Researcher: The target is ribonuclease P protein component 3 from Natronomonas pharaonis: MYEGVHAHPDGNATVARFAETAASRGYDGIVVRNHGDAQTDYDADAVAAEYGVEVVSGIEIRTDDTAQASGLVGNYRSKRDIVCVHGGELNRFAVEEPKVDVLAHPMRDGDVNHVLAKAAAENGVHFEFNFGRVLRADGGKRVQAIQGLRKLRELVDQYDAPYVVSADPESHLELRSSRDLAAVGETVGFDREAITDGLAAWADIVERNRRRRSAAVVEPGVRIERADGETDDSRE

The starting nanobody is: QLQLVESGGGLVQAGGSLRLSCTASGSINGMGWFRQGPGKEREFVAYILKSFGSTYYADSVKGRFTISRDNAKNTLYLQMNSLKSEDTAVYYCAAHEDGASLDKVWGKGTRVTVSS

Predicted complex (target, then binder):
Amino acid sequence: MYEGVHAHPDGNATVARFAETAASRGYDGIVVRNHGDAQTDYDADAVAAEYGVEVVSGIEIRTDDTAQASGLVGNYRSKRDIVCVHGGELNRFAVEEPKVDVLAHPMRDGDVNHVLAKAAAENGVHFEFNFGRVLRADGGKRVQAIQGLRKLRELVDQYDAPYVVSADPESHLELRSSRDLAAVGETVGFDREAITDGLAAWADIVERNRRRRSAAVVEPGVRIERADGETDDSRE
Amino acid sequence: QLQLVESGGGLVQAGGSLRLSCTASGSINGMGWFRQGPGKEREFVAYILKSFGSTYYADSVKGRFTISRDNAKNTLYLQMNSLKSEDTAVYYCAAHEDGASLDKVWGKGTRVTVSS
């Protein structure tokens, strides 16, 4: 199970502090998904070795212009394990672009209908169930966040759309265990298994993208038709 | 308690090769190698995680060192090629035990000396 994070300067903690806390909460990894305009430098290999967790490269693309978003998705597809798009005005663009892995918080300042949910399912674009406002907001904003999550859940269930889950922690102090987040999800109307499956789906995306990258590599002295499913597990 | 047993250290000429081994007595989440050179702090060399078999390397050893694991033997290997005098250090096997522990378990270390 992984958690998506925004590290300093996009958030209030370093990559190392998020990795340390994720390890102590029983996570297998973190996805560093800073907005494209607030990226961070870090030594992923050293951090992973220090805390024994995966440190996954990611990005959350945020722009006012769909042509610019398309260019950035294309540019980062080969440079990041996970490509996210900031939800809202970019919702339609994201679900129609198979190079996008995750549409972040689509119900925050935006909406999703059956057309978009069907497109996401067809293109393999994951909706994010983002619990950040449920956990931090109060009053009407919290109620609206709950209603948005419930609407998105109905669409995801109806169209069998892929999804991820995040607590959207603003710092390492807000990184919740999967058990705690599953309990929060129940109060909103999610099954606990849906929350844990959504936390696990980050890792499934990483595995898929890394497999696609490895399948494009031609080994020296080996015939080009290296068969899928015939991979020798002992090469690990 | 998890125990780590290292072997394979020694004296080697610059440009030479050496292979280190480390066997773990129990379940681990990740294993790797750290080193401490004369007058230096202990530094990360290479690490492998259980989940995807993901491998991580310090910039100073990329392309020269290869980490691998034999899961059936619960044994970690470090193949060190194109050795330099800067690679002279005590090499420590380290592991994260399965579970929520942040603390690494450390081996006793094996000395590698690269002569010019």
């Amino acid at each position: 199970m992984y958690e998506g994070v925004h590290a300093h300067p996009d958030g209030n903690a370093t990559v190392a502090r998020f990795a340390e806390t994720a390890a102590s909460r029983g996570y297998d990894g973190i996805v560093v998904r800073n907005h494209g305009d607030a990226q961070t430098d870090y030594d992923a290999d050293a951090v992973a070795a220090e805390y024994g967790v995966e440190v996954v490269s990611g990005i959350e693309i945020r722009t006012d212009d769909t042509a610019q978003a398309s260019g950035l998705v294309g540019n980062y597809r080969s440079k990041r394990d996970i490509v996210c798009v900031h939800g809202g005005e970019l919702n339609r663009f994201a679900v129609e672009e198979p190079k996008v892995d995750v549409l972040a918080h689509p119900m925050r300042d935006g909406d999703v209908n059956h057309v978009l949910a069907k497109a996401a399912a067809e293109n393999g674009v994951h909706f994010e169930f983002n619990f950040g406002r449920v956990l931090r907001a109060d009053g009407g904003k919290r109620v609206q966040a709950i209603q948005g999550l419930r609407k998105l859940r109905e669409l995801v269930d109806q169209y069998d759309a892929p999804y991820v889950v995040s607590a959207d922690p603003e710092s390492h102090l807000e990184l919740r265990s999967s058990r705690d987040l599953a309990a929060v999800g129940e109060t909103v109307g999610f099954d606990r298994e849906a929350i844990t499956d959504g936390l696990a789906a980050w890792a499934d995306i990483v595995e898929r993208n890394r497999r696609r990258r490895s399948a494009a590599v031609v080994e020296p002295g080996v015939r080009i038709e290296r068969a899928d499913g015939e991979t020798d597990d002992s090469r690990e | 308690q998890l125990q780590l047993v290292e072997s394979g250290g020694g004296l080697v000429q610059a440009g030479g090769s050496l292979r280190l081994s480390c066997t773990a007595s129990g379940s681990i989440n990740g294993m790797g190698w750290f080193r401490q050179g004369p007058g230096k702090e202990r530094e990360f060399v290479a690490y492998i995680l259980k989940s995807f078999g993901s491998t991580y390397y310090a910039d100073s050893v990329k392309g020269r060192f290869t980490i691998s694991r034999d899961n059936a033997k619960n044994t970690l290997y470090l193949q060190m090629n194109s050795l330099k005098s800067e690679d002279t250090a005590v090499y420590y096997c380290a592991a994260h035990e399965d579970g929520a522990s942040l603390d690494k378990v450390w081996g006793k270390g094996t000395r590698v000396t690269v002569s010019s």

Modeller: Every structure and binding outcome here is computed, and none is measured.

Researcher: What do the binder substitutions Leu49Arg and Lys104Glu do?

Modeller: Leu49 rests against target Gly52, Val53 and Glu54, while Lys104 salt-bridges target Glu50. Predicted binding is far weaker, with no reliable pose. Charge repulsion or lost packing could be responsible.

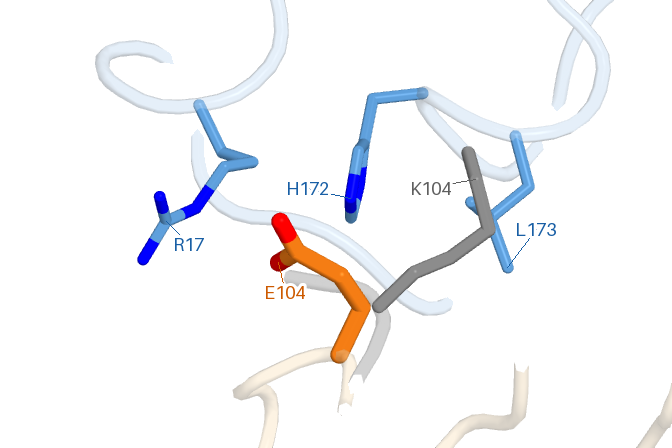
Lys104Glu near target Arg17, His172 and Leu173, with the old binder overlaid on the new pose (old side chain gray, new orange, target blue). The close-ups each come from a single predicted structure, whose polar contacts are dashed; only those that persist from model to model count as bonds in the text.

Researcher: And Leu49Thr with Ser54Asn?

Modeller: Beside Leu49's patch, Ser54 hydrogen-bonds to target Glu54 and Arg210. The pair is expected to hurt badly. Placement becomes uncertain, so contacts cannot explain why.

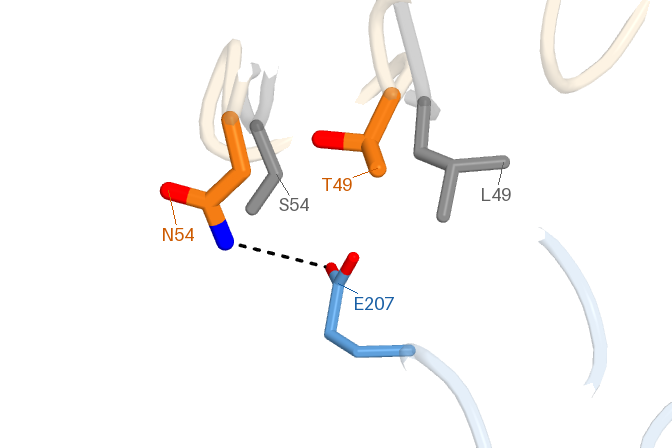
Leu49Thr and Ser54Asn near target Glu207, old binder overlaid on the new pose.

Researcher: What about Tyr47Leu and Ser54Glu?

Modeller: Tyr47 lies against target Ala49, and Ser54 makes those hydrogen bonds. The modelled interface deteriorates sharply. No dependable pose emerges, perhaps because the new carboxylate repels target Glu54.

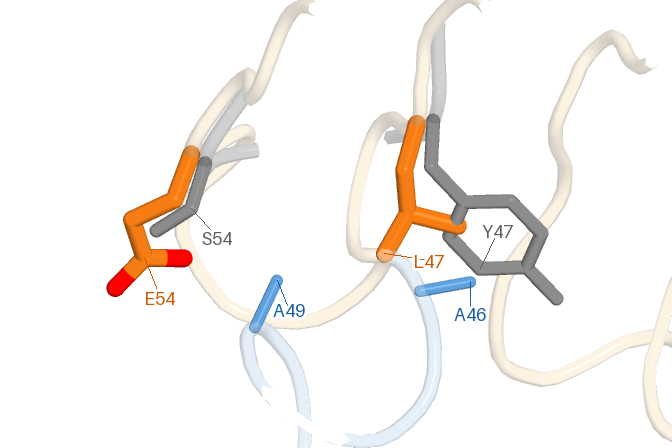
Tyr47Leu and Ser54Glu near target Ala46 and Ala49, old binder overlaid on the new pose.

Researcher: Tyr47Ile, His96Val and Leu102His?

Modeller: Tyr47 meets target Ala49, His96 hydrogen-bonds to target Glu50's backbone, and Leu102 covers target Glu20, Ala23 and Ser24. The predicted effect is strongly negative. With three contact points altered and no trustworthy pose, the cause is unclear.

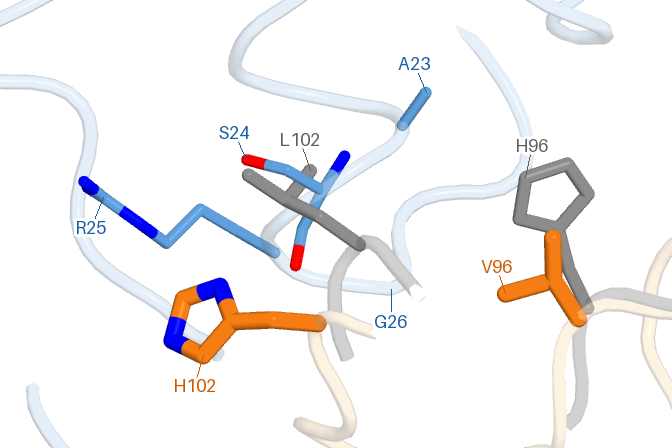
Leu102His and His96Val near target Ala23 through Gly26, old binder overlaid on the new pose.

Researcher: How do Asn29Arg and Thr55Lys fare?

Modeller: Asn29 hydrogen-bonds to target Gly52's backbone; Thr55 has no lasting contact. This design is predicted to bind more tightly and replaces the start as the current lead. Arg29 bonds to the backbones of both target Tyr51 and Gly52, while Lys55 only grazes target Glu236. Arginine's reach may help, though neither substitution is tested alone.

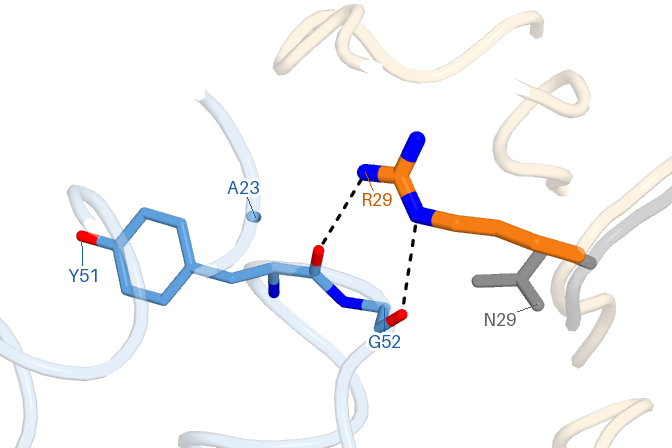
Asn29Arg with target Ala23, Tyr51 and Gly52.

Researcher: Ser54Thr and Leu102Pro?

Modeller: Ser54 bonds to target Glu54 and Arg210; Leu102 covers target Glu20, Ala23 and Ser24. The modelled interface improves, and both substitutions carry forward. Thr54 bonds to and presses against target Glu54, Pro102 retains target Glu20 and Ser24, and binder Ser101 gains a backbone-to-backbone hydrogen bond with target Ala23. Proline may steady the loop.

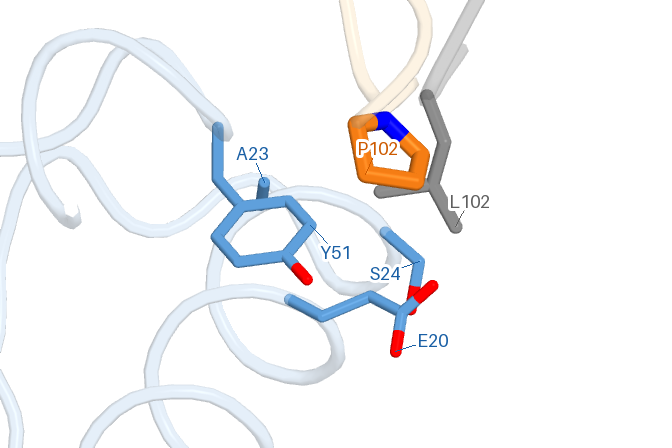
Leu102Pro with target Glu20, Ala23 and Ser24.

Researcher: What about Thr54His and Tyr56Leu?

Modeller: Both old residues hydrogen-bond to target Glu54, and Tyr56 also leans on target Asp45 and Ala48. Predicted binding is about the same, so the current lead stays. His54 keeps its bond; Leu56 cannot, but adds target Ala49, possibly compensating.

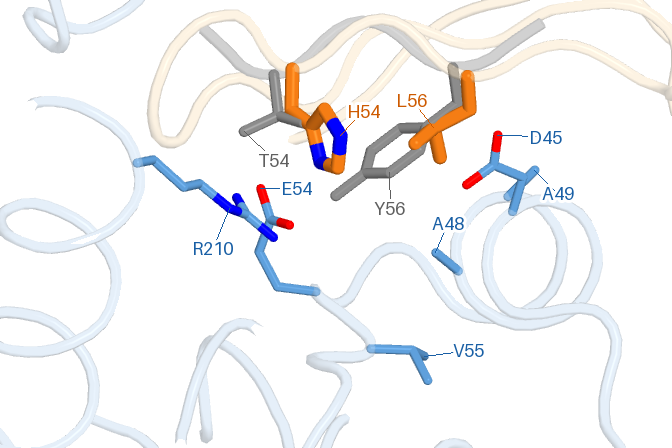
Tyr56Leu and Thr54His with target Asp45, Ala48, Ala49 and Glu54.

Researcher: Phe52Lys, Ala100Asn and Pro102Tyr?

Modeller: Phe52 rests on target Ala203 and Glu207, Ala100 skims target Ala23 through Gly26, and Pro102 meets target Glu20 and Ser24. These substitutions are predicted to weaken binding greatly. Lys52 salt-bridges target Glu207 and Tyr102 hydrogen-bonds to target Glu20, but the pose shifts, and binder Thr54 and Tyr56 lose their bonds to target Glu54. Those losses probably outweigh the gains.

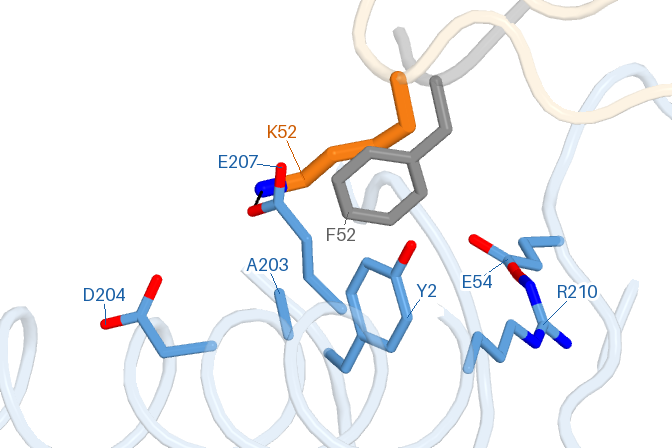
Phe52Lys with target Ala203, Glu207 and Arg210.

Researcher: And Leu49Tyr, Phe52Val and Ala100Trp?

Modeller: Leu49 covers target Gly52 through Glu54, with Phe52 and Ala100 placed as before. The predicted effect is neutral, and none is kept. Tyr49 preserves that packing and hydrogen-bonds to target Asp28, and Trp100 lies against target Ser24, Gly26 and Tyr27. The smaller Val52 loses contact, perhaps offsetting these gains.

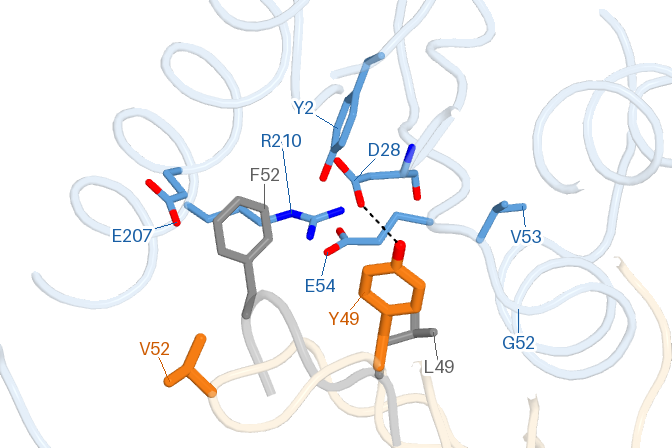
Leu49Tyr and Phe52Val with target Asp28, Gly52, Glu54 and Glu207.

Researcher: Ser51Leu with Ala100Pro?

Modeller: Ser51 only brushes target Glu54, as Ala100 does target Ala23 through Gly26. Expected binding hardly changes, leaving the current lead in place. Leu51 reaches target Asp28 and Pro100 stays peripheral, apparently adding too little.

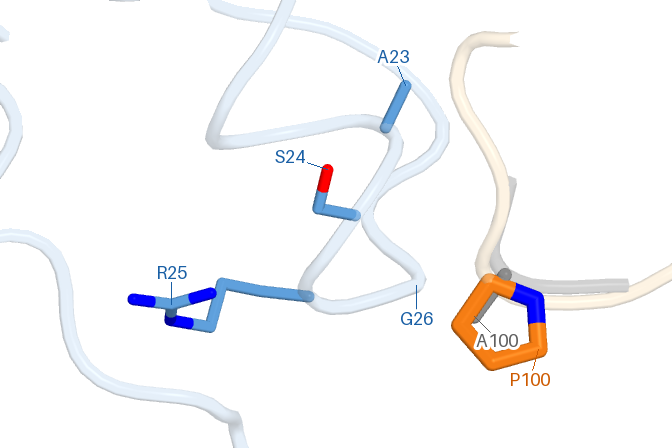
Ala100Pro with target Ala23 through Gly26.

Researcher: What do Lys55Ser and His96Asn do?

Modeller: Lys55 grazes the target's tail. His96 bonds to the backbones of target Glu50 and Gly52 and rests against target Tyr51. The pair is expected to hurt. Ser55 makes no stable contact and Asn96 keeps only target Gly52, suggesting histidine's ring spans this site better.

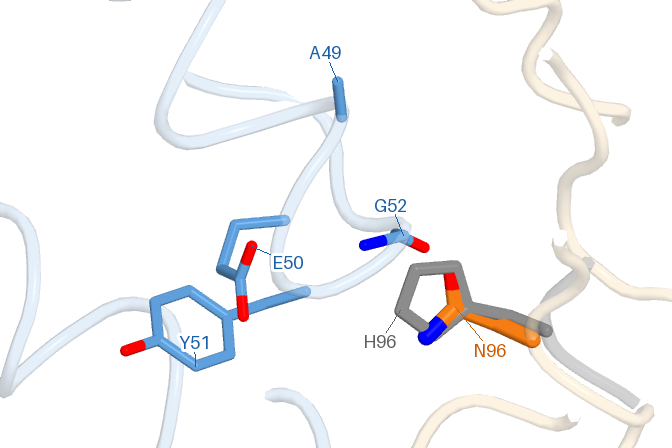
His96Asn with target Glu50, Tyr51 and Gly52.

Researcher: Leu49Asn and Pro102Trp?

Modeller: Leu49 sits on target Gly52 through Glu54, and Pro102 on target Glu20 and Ser24. This design is predicted to bind far more weakly. It has no reliable pose; lost hydrophobic packing or crowding by tryptophan could contribute.

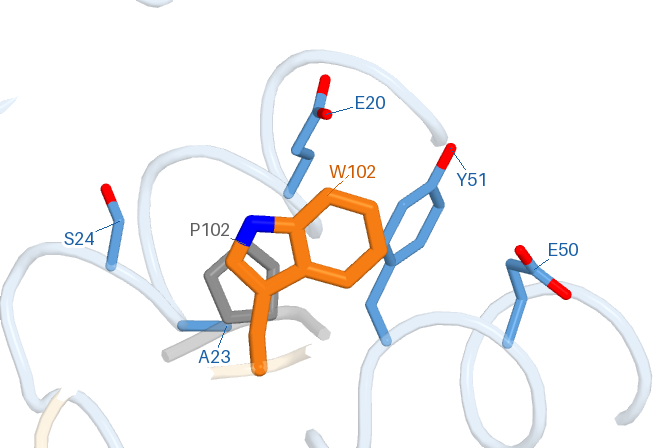
Pro102Trp with target Glu20, Ser24 and Tyr51.

Researcher: How about Ser51Leu, Phe52Leu and Ala100Pro?

Modeller: Ser51 and Ala100 make glancing contacts, while Phe52 meets target Ala203 and Glu207. The predicted effect is positive, making this the current lead. Leu51 nestles against target Tyr2 and Asp28, and Leu52 against target Val206 and Glu207. Since the other two substitutions are neutral together, Phe52Leu makes the difference in this background, perhaps by fitting the helix better.

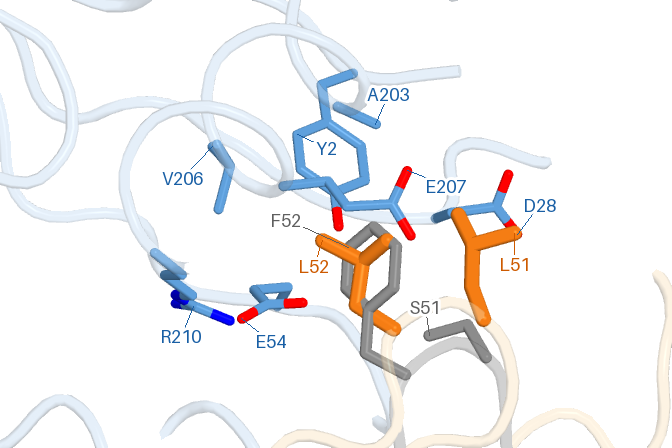
Phe52Leu and Ser51Leu with target Tyr2, Asp28, Val206 and Glu207.

Researcher: Arg29Lys, Lys55Arg and Asp98Asn?

Modeller: Arg29 bonds to the backbones of target Tyr51 and Gly52; the others hardly engage the target. Modelled binding is essentially unchanged, so the current lead stands. Lys29 trades those bonds for packing against target Gly52, suggesting a long, positive side chain suffices.

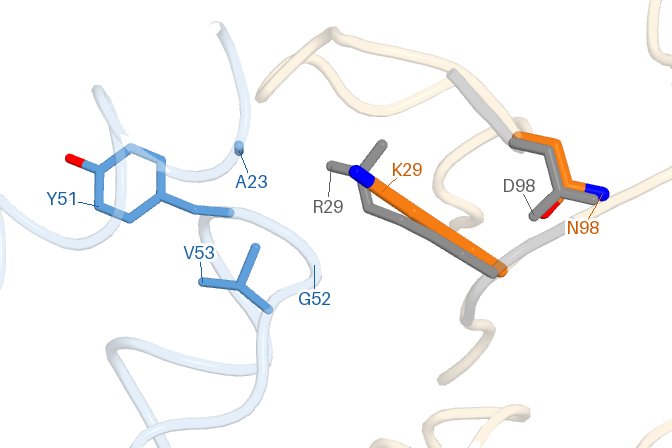
Arg29Lys and Asp98Asn with target Ala23, Tyr51 and Gly52.

Researcher: And Arg29Glu with Tyr56Asn?

Modeller: Arg29 makes those backbone bonds, and Tyr56 contacts target Asp45, Ala48 and Glu54. The modelled interface deteriorates. Glu29 sits near target Asp28, and Asn56 loses target Ala48 and Glu54, though it bonds to target Arg235. Repulsion and reduced packing may both matter.

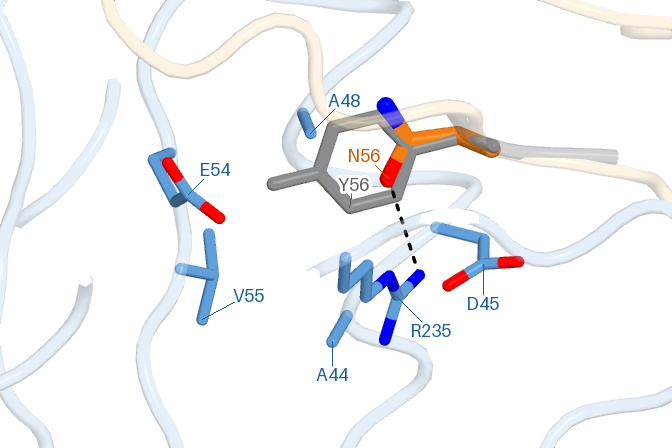
Tyr56Asn with target Asp45, Ala48, Glu54 and Arg235.

Researcher: Arg29Asn, Pro100Gly and Pro102Thr?

Modeller: Arg29 holds target Tyr51 and Gly52, Pro100 skims target Ala23 through Gly26, and Pro102 meets target Glu20 and Ser24. The combination is expected to hurt severely. Asn29 and Gly100 merely brush the target, and Thr102 swaps target Glu20 for Ala23. Removing both prolines may loosen the loop, compounding the loss of arginine's reach.

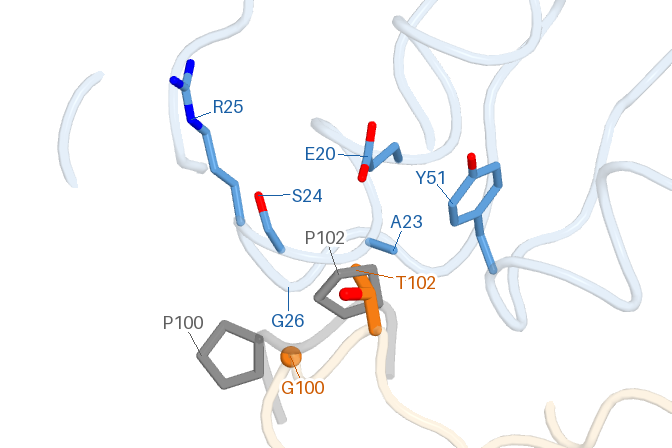
Pro102Thr and Pro100Gly with target Glu20, Ala23, Ser24 and Gly26.

Researcher: What about Tyr47Ile, Thr54Glu and Gly99Met?

Modeller: Tyr47 covers target Ala49 and Gly52, Thr54 bonds to target Glu54 and Arg210, and Gly99 grazes target Ala23. Binding is predicted to weaken. Ile47 trades target Gly52 for Ala48, and Met99 adds nothing. Binder Glu54 salt-bridges target Arg210, Arg226 and Arg235 but approaches target Glu54, Glu230 and Asp232, whose repulsion may cancel the benefit.

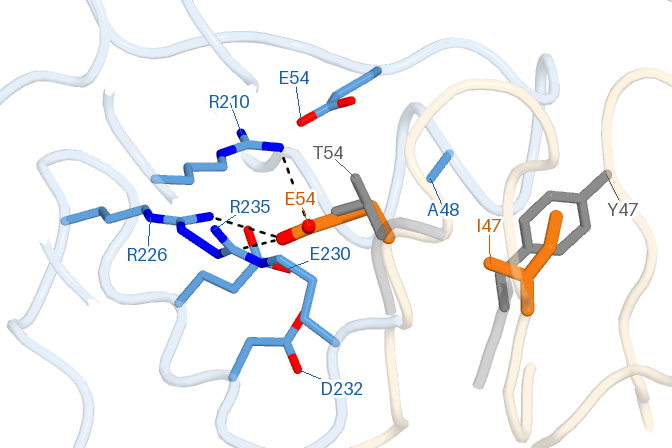
Thr54Glu and Tyr47Ile with target Ala48, Glu54, Arg210 and Arg235.

Researcher: His96Trp and Pro102Val?

Modeller: His96 spans target Glu50 through Gly52; Pro102 touches target Glu20 and Ser24. The predicted effect is strongly negative. Val102 keeps those contacts, but Trp96 loses the bond to target Gly52, and binder Phe34 and Phe44 lose target Ala49 and Asp45, respectively. The larger ring may displace its neighbours.

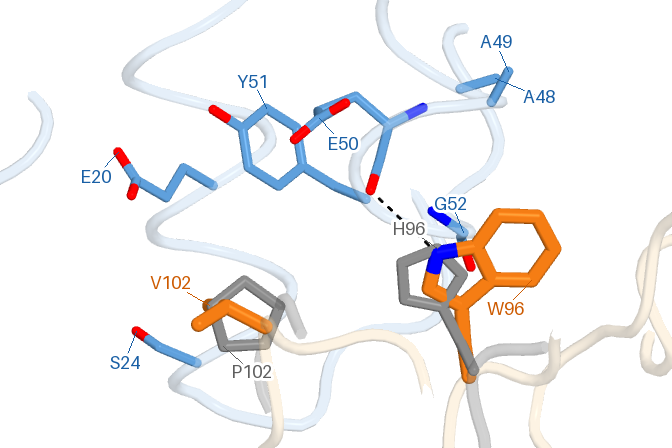
His96Trp and Pro102Val with target Glu20, Ser24 and Ala49 through Gly52.

Researcher: Which design ranks best overall?

Modeller: The one carrying Asn29Arg, Ser51Leu, Phe52Leu, Ser54Thr, Thr55Lys, Ala100Pro and Leu102Pro, predicted to bind far more tightly than the start: QLQLVESGGGLVQAGGSLRLSCTASGSIRGMGWFRQGPGKEREFVAYILKLLGTKYYADSVKGRFTISRDNAKNTLYLQMNSLKSEDTAVYYCAAHEDGPSPDKVWGKGTRVTVSS

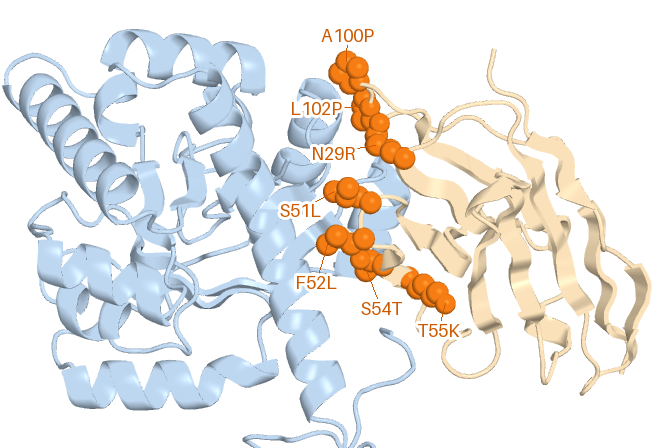
The final complex, target pale blue and binder pale orange, with substituted side chains as orange spheres.

Researcher: What does this target want from a binder?

Modeller: The predictions favor covering its acidic stretch from Asp45 to Glu54 with aromatic or hydrophobic side chains at binder positions 34, 44, 47, 49 and 56. Around these they favor histidine at 96 for backbone hydrogen bonds, lysine at 104 facing target Glu50, a long positive residue at 29, and an uncharged hydrogen-bonding residue such as threonine at 54. At the edges, they prefer leucines at binder 51 and 52 and proline at 102.

Designs with acids at binder 29, 54 or 104, small polar residues or arginine at 49, or replacements for His96 all fare worse in the predictions. These look best avoided, although each comes with other substitutions that may share the blame.